Side chains at the interface of an antibody Fv and an ABM domain-containing protein

The target, an ABM domain-containing protein: MKYIFEIPIKEGYTAEDYAEAWLRASELIQRAPGACGTELHRMIGDPDRLIAIAQWENKASRDAMELQHNPDVAEIVRSAAAFCEIRPIGEFEDPERVVNPSTGH

The starting Fv, heavy chain (HC) and light chain (LC): VH: QVQLVQSGAEVKKPGSSVKVSCKASGDIFDFYAISWVRQAPGQGLEWMGGIIVKHDIANYAPKFQDTVTITADKSTNTVYMEMRSLRSEDTAVYYCASPLYLVWVISGLGPWGQGTLVTVSS VL: QSALTQPASVSGSPGQSITISCTGTSSDDDLDNYVSWYQQHPGKAPKLMIFDDNIRASGVSNRFSGSKSGNTASLTISGLQVEDEADYYCSSEGDEPISYVFGGGTKLTVL

Modelled complex:
Amino acid sequence: MKYIFEIPIKEGYTAEDYAEAWLRASELIQRAPGACGTELHRMIGDPDRLIAIAQWENKASRDAMELQHNPDVAEIVRSAAAFCEIRPIGEFEDPERVVNPSTGH
Amino acid sequence: QVQLVQSGAEVKKPGSSVKVSCKASGDIFDFYAISWVRQAPGQGLEWMGGIIVKHDIANYAPKFQDTVTITADKSTNTVYMEMRSLRSEDTAVYYCASPLYLVWVISGLGPWGQGTLVTVSS
Amino acid sequence: QSALTQPASVSGSPGQSITISCTGTSSDDDLDNYVSWYQQHPGKAPKLMIFDDNIRASGVSNRFSGSKSGNTASLTISGLQVEDEADYYCSSEGDEPISYVFGGGTKLTVL
Repeated sequence: MKYIFEIPIKEGYTAEDYAEAWLRASELIQRAPGACGTELHRMIGDPDRLIAIAQWENKASRDAMELQHNPDVAEIVRSAAAFCEIRPIGEFEDPERVVNPSTGH
Repeated sequence: QVQLVQSGAEVKKPGSSVKVSCKASGDIFDFYAISWVRQAPGQGLEWMGGIIVKHDIANYAPKFQDTVTITADKSTNTVYMEMRSLRSEDTAVYYCASPLYLVWVISGLGPWGQGTLVTVSS
Repeated sequence: QSALTQPASVSGSPGQSITISCTGTSSDDDLDNYVSWYQQHPGKAPKLMIFDDNIRASGVSNRFSGSKSGNTASLTISGLQVEDEADYYCSSEGDEPISYVFGGGTKLTVL
């Protein structure tokens, strides 16, 4: 499953301000059972808008991570509120359909 | 970005119950938490309880634990606060409000509904 | 369970700075927990001004600032304007995942 959220950066701050907090929090979160990596992407054409894409074995493992409450993660997330407003895009199942490039010679 | 719209004013008799609704829009409802705060005429704000929609976890202030039930209906993006055994001192404006962050962290109450006046009189 | 104490009223003239205090009456939740501040004009819903002790909510003027030291949080309004006349509430988070305690409120009068 994928969890995707948007991070618009507040005026007067930079994507780097958020990215450092995101790295610290993500390293802790990724220790939870079922974590399968996470990525942070900057929007082309808007340097103050990012998305994060986290992968998990299933929804149950991510829900369990949320319910375990990690105070170190919570503190980092609260401090990042000075830089941004995190907006969930959603939780998505594994790919329903996949199309790959045609292989040629 | 969240918008909260509440049901209309109600007039109730002592001993009855009331169920106030709070419809949320703007973002995905499953990620909302909703608190209920009341304000009696000329008085301050009083937190009653709240619900974390995704996990169906409700919590209540001790004063309201026996008389208030907070529920969420994901099919209508609506949270309900039901208060039972109403008394005249329960006359107040009832607000719903949403904290800013929903994952591990409960922060200040950002968006507020417009309020619902509940009048309890004989 | 902790109560938060605010002065009943404060006043100031346009252009002045004023400070509203919010003091815990117990050494439990309100010493270790974050404080928020709300502005409420008559007949309106409260509006979040400051959260997490000192972070301004989106769209809030930089004339508003928050601080916390020991058991006392403070809201400071600089360059006071007539429209700042309102009731102001502090709140503290409880120990539960979703829990709040409000102060009694402070009426700000701008002369």

Numbering runs sequentially along each chain; binder residues carry HC or LC, and unprefixed residues belong to the target. All structures and binding outcomes here are computer predictions, not measurements.

The site spans a helical stretch, roughly K59 to A82, and a strand surface containing Y3 and P88 to E91. At the start, HC F31 lies on the strands, HC K54 and HC H55 face the acidic D63 and E66, and CDR-H3 reaches across the helices. LC Y34, LC D52 and LC E93 gather around R78. Each variant is made from the incumbent, the best design so far, and compared with it.

For the HC V103L variant, predicted affinity holds steady. In CDR-H3, valine rests against E66, whereas the longer leucine reaches F5 and I86. Those hydrophobic partners suit leucine, but trading one contact site for another apparently brings no net benefit. Valine stays.

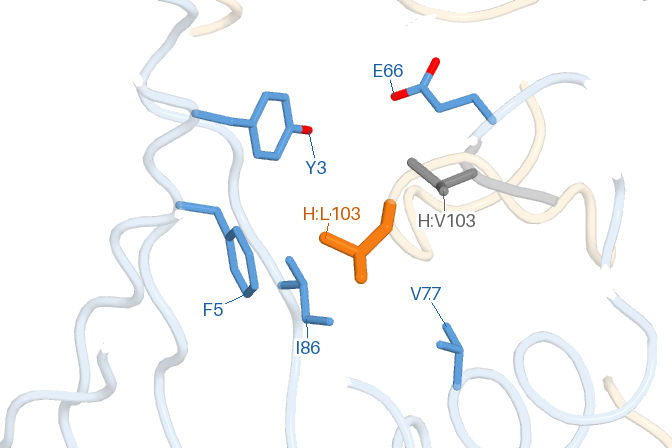
HC V103L with target Y3, F5, E66, V77 and I86; the old side chain is gray, the new one orange and the target blue. Dashes in these pictures mark polar contacts in a single prediction; the text follows the consensus of the predictions, so the two can differ.

When HC P99H is applied, binding should strengthen. Neither residue, at the base of CDR-H3, touches the target consistently. Nearby, however, HC L100 now meets P88 and HC L102 meets I86, while HC W104 leaves I29 and M65. Removing proline's backbone constraint may let the loop settle differently. This variant becomes the incumbent.

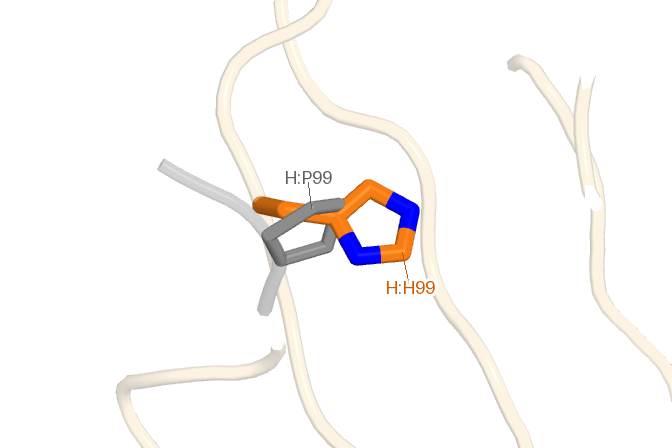
HC P99H, with no target residue near enough to draw.

For HC F31W with LC Y34D, predicted binding is lower. Tryptophan in CDR-H1 covers the same Y3, P88, G90 and E91 as phenylalanine, and aspartate in CDR-L1 adds a salt bridge to R78, where tyrosine only packed. Both look reasonable locally, but contacts rearrange elsewhere: HC L100 loses P88, and HC Y101 replaces LC F51 against A81. A new salt bridge does not guarantee a better interface, and neither substitution is kept.

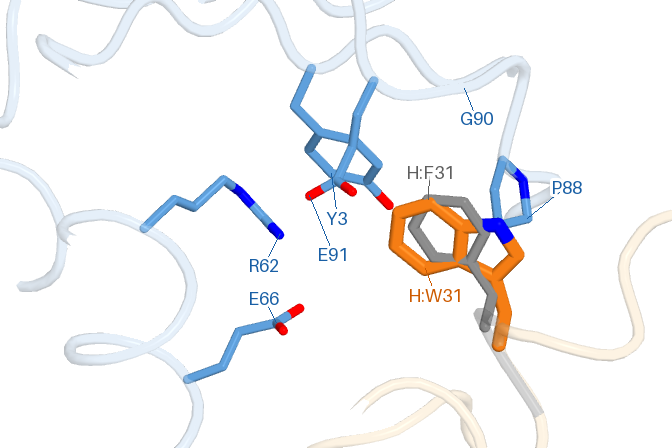
HC F31W with target Y3, P88, G90 and E91.

It would seem that HC I28T, HC H99P and LC D29V together leave predicted affinity lower. Threonine in CDR-H1 touches P88 as isoleucine did, and the other positions make no lasting contact before or after, so the contacts offer no explanation. The restored proline is a plausible suspect, though it is not isolated here. The incumbent stands.

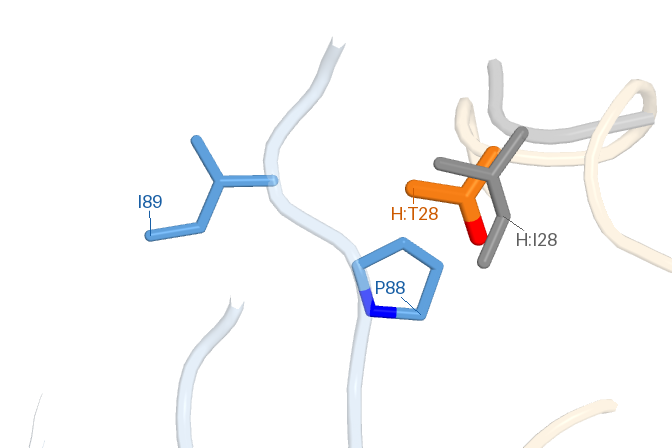
HC I28T beside target P88 and I89.

Following HC F31M and LC S58K, the Fv is expected to bind more weakly. Methionine holds none of the strand contacts of the phenylalanine ring. In CDR-L2, serine's hydrogen bond to E85 gives way to a glancing lysine contact, despite the opposite charges. HC L100 and HC L102 also lose P88 and I86. Either substitution could be responsible, and both are dropped.

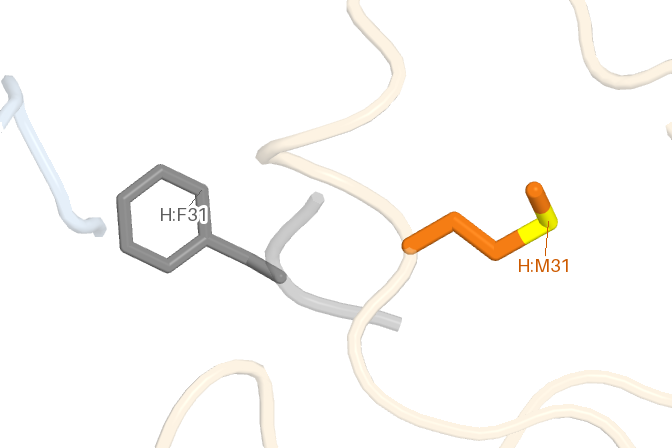
HC F31M, with the old binder overlaid on the new pose and no target residue within drawing range.

In simulations, the variant with HC Y101E, HC L102F and LC D52S binds far less favorably than the incumbent. Beforehand, HC Y101 grazes E66, HC L102 rests on I86, and LC D52 forms a salt bridge with R78. Afterward, the model cannot place the Fv reliably. An acid near E66, a bulkier ring and a lost charge pair are all possible causes. None is retained.

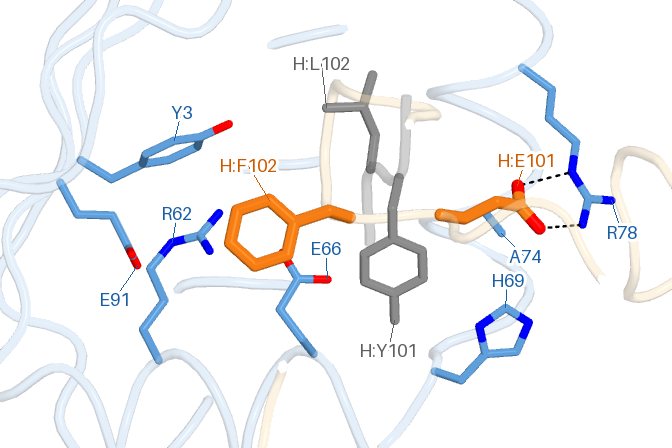
HC L102F and HC Y101E, with target residues including Y3, R62, E66 and R78.

For the HC H55W and LC I55Y variant, predicted affinity declines sharply. Tryptophan in CDR-H2 lies against D63, E66 and L67 but lacks histidine's hydrogen bond to E66. The LC tyrosine keeps A82 and exchanges A81 for S79. Lost polar bonding or excess bulk may be the cost, and the pair is discarded.

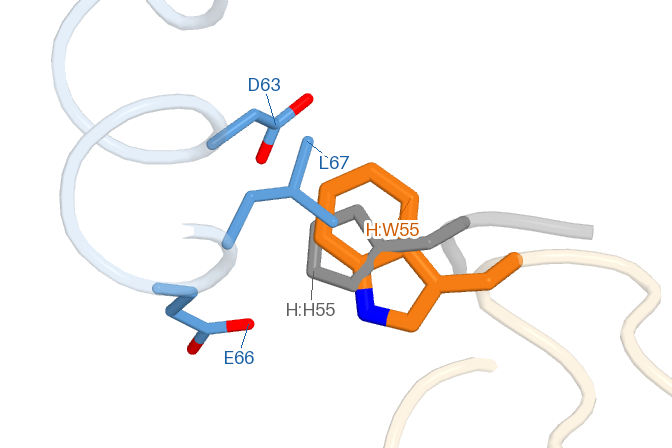
HC H55W with target D63, E66 and L67.

When HC I28N is applied, predicted binding persists about unchanged. Asparagine keeps isoleucine's contact with P88 and adds a hydrogen bond to its backbone, as an amide beside a strand readily can. Meanwhile, HC L102 replaces HC L100 on P88, and HC W104 shifts along the helices. Gains and losses may cancel, and the incumbent remains.

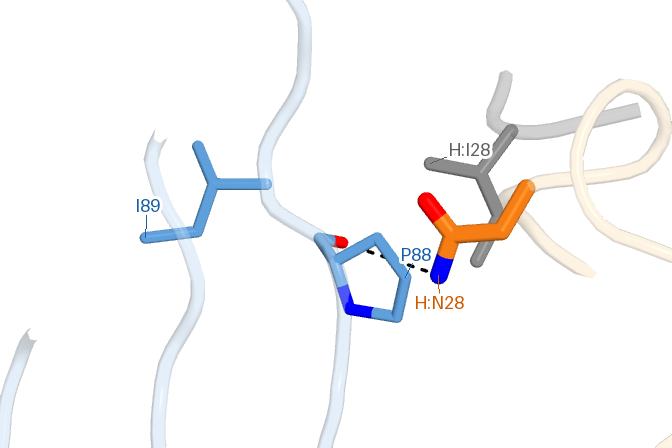
HC I28N beside target P88 and I89.

For HC W104D with HC S107G, predicted binding is higher. In CDR-H3, tryptophan touches L67 and H69, while the small aspartate keeps only H69. Glycine brushes R78, which serine did not steadily reach. Contacts alone do not explain the gain; less bulk or a more flexible loop may help. Both substitutions enter the incumbent.

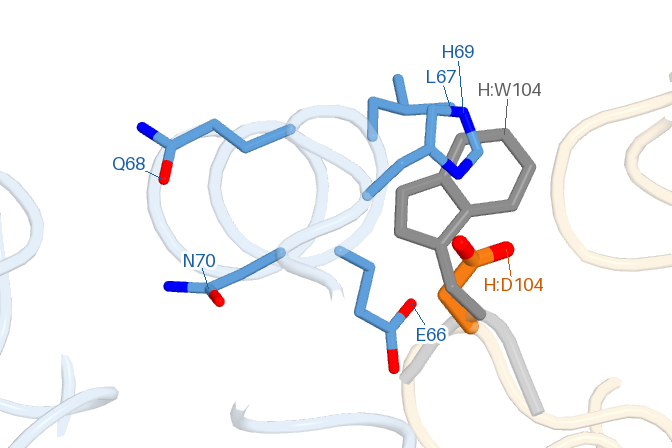
HC W104D with the target segment E66 to N70.

It would seem that HC I28N, HC I34F and HC H55Y together leave predicted affinity higher. Asparagine now hydrogen-bonds to the backbone of both P88 and I89. Position HC 34 stays out of contact with either side chain. Tyrosine hydrogen-bonds to D63 as well as E66, and packs against both and L67. In addition, HC L100 gains I86, and HC L102 gains Y3 and V77. This variant cannot apportion the credit, and all three substitutions carry forward.

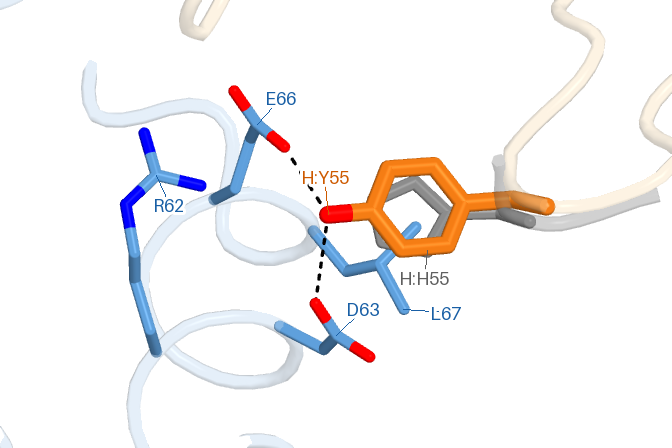
HC H55Y with target R62, D63, E66 and L67.

Following HC Y32V, LC F51R and LC I55Y, the Fv is predicted to bind more weakly. Valine in CDR-H1 gives up tyrosine's contact with P88. Arginine trades the framework phenylalanine's packing on A81 for a hydrogen bond to the R78 backbone, and the LC tyrosine adds one to S79 while keeping A82. HC V103 also loses H69 and A74. The new polar contacts apparently fail to repay these losses, so the incumbent stays.

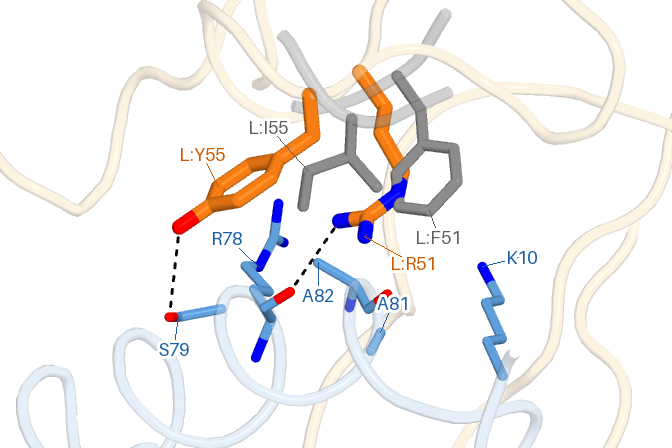
LC I55Y and LC F51R with target R78, S79, A81 and A82.

In simulations, the variant with HC Y55F, HC L102V and LC I55V binds far less favorably than the incumbent. Phenylalanine preserves the packing but, lacking a hydroxyl, cannot hydrogen-bond to D63 or E66. The shortened HC V102 only skims Y3 and V77, while LC V55 still meets A82. HC V103 also loses its backbone bond to E66. Seemingly conservative substitutions can be costly together, and these are set aside.

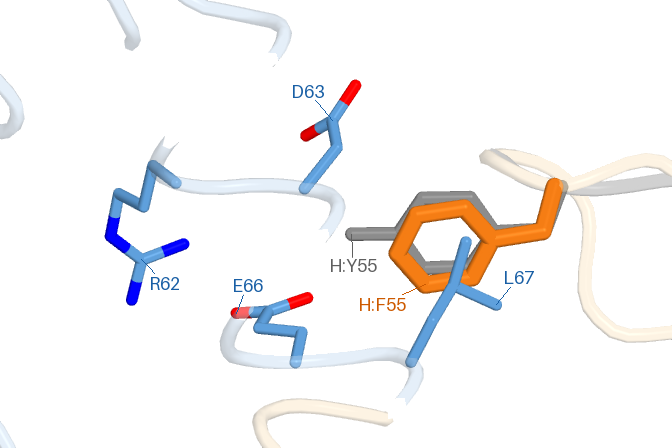
HC Y55F with target R62, D63, E66 and L67.

For the HC L100A variant, predicted affinity declines. Leucine rests on I86 and P88, whereas alanine reaches neither, and HC I106 also slips off R78. This single substitution suggests that the hydrophobic patch needs a side chain long enough to cover it. Leucine stays.

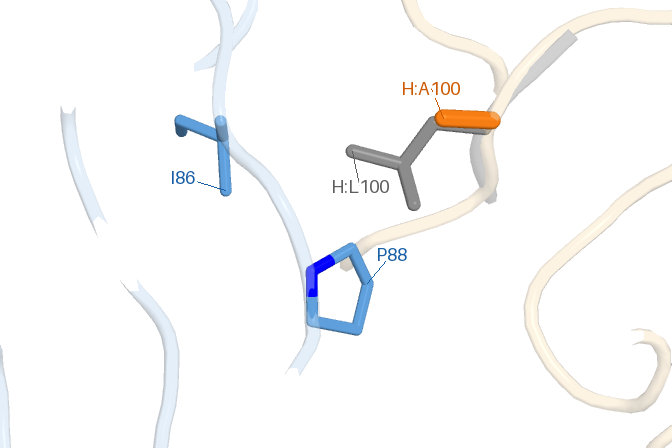
HC L100A with target I86 and P88.

When HC Y55H is applied, binding should weaken. Histidine keeps the hydrogen bond to E66 but loses the one to D63, and HC Y101 and HC V103 shed helical contacts. This reversion isolates tyrosine's contribution. Its advantage probably lies in bonding to both acids, which histidine, tryptophan and phenylalanine all fail to do. Tyrosine stays.

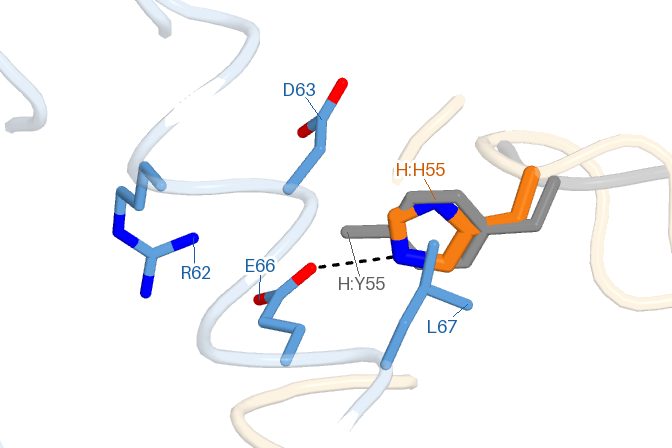
HC Y55H with target R62, D63, E66 and L67.

For HC F31M, HC Y32Q and LC S58F, predicted binding is much lower. Methionine retains Y3 and P88 but misses G90 and E91, glutamine leaves P88, and the LC phenylalanine forfeits serine's hydrogen bond to E85. The pose shifts, and HC N28 and HC L100 lose interactions with P88. The CDR-H1 rings may help anchor the Fv, though the LC change clouds that inference. Nothing is kept.

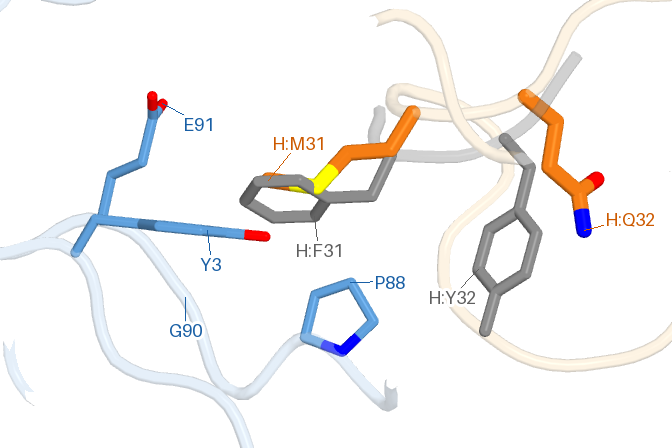
HC F31M and HC Y32Q with target Y3, P88, G90 and E91.

The best design therefore carries HC I28N, I34F, H55Y, P99H, W104D and S107G, with the LC unchanged. It is predicted to bind far better than the start, with a confidently modelled interface in which HC D104 now forms a salt bridge with R78.

Its sequence is: VH: QVQLVQSGAEVKKPGSSVKVSCKASGDNFDFYAFSWVRQAPGQGLEWMGGIIVKYDIANYAPKFQDTVTITADKSTNTVYMEMRSLRSEDTAVYYCASHLYLVDVIGGLGPWGQGTLVTVSS VL: QSALTQPASVSGSPGQSITISCTGTSSDDDLDNYVSWYQQHPGKAPKLMIFDDNIRASGVSNRFSGSKSGNTASLTISGLQVEDEADYYCSSEGDEPISYVFGGGTKLTVL

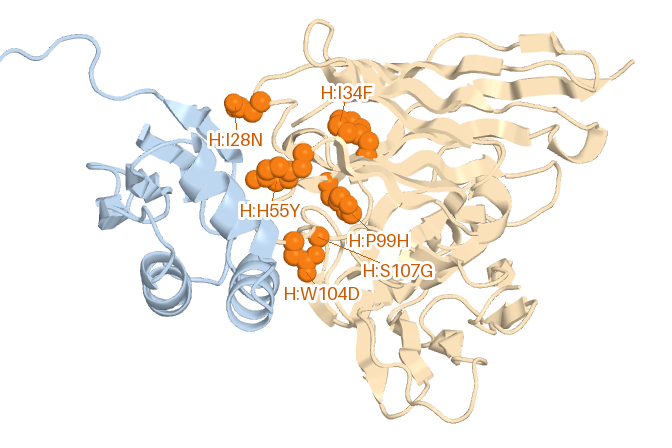
The final complex, with the target pale blue, the binder pale orange and side chains that differ from the start as orange spheres.

The predictions favor hydrophobic cover for the strand surface and polar partners for the charged helical residues. Single substitutions support tyrosine at HC 55 for D63 and E66, leucine at HC 100 for I86 and P88, and histidine over proline at HC 99. Less directly, the models favor aromatic rings at HC 31 and HC 32 over P88, leucine at HC 102 against Y3 and V77, and serine at LC 58 for E85. R78 is met by acids at HC 104, LC 52 and LC 93, while LC F51 and LC I55 cover A81 and A82. Asparagine at HC 28 fits the strand backbone but shows no gain alone. The changes to avoid, on these predictions, are shortening the CDR-H3 leucines, removing the CDR-H1 rings, losing the HC 55 hydroxyl, and giving up established packing for an extra polar contact.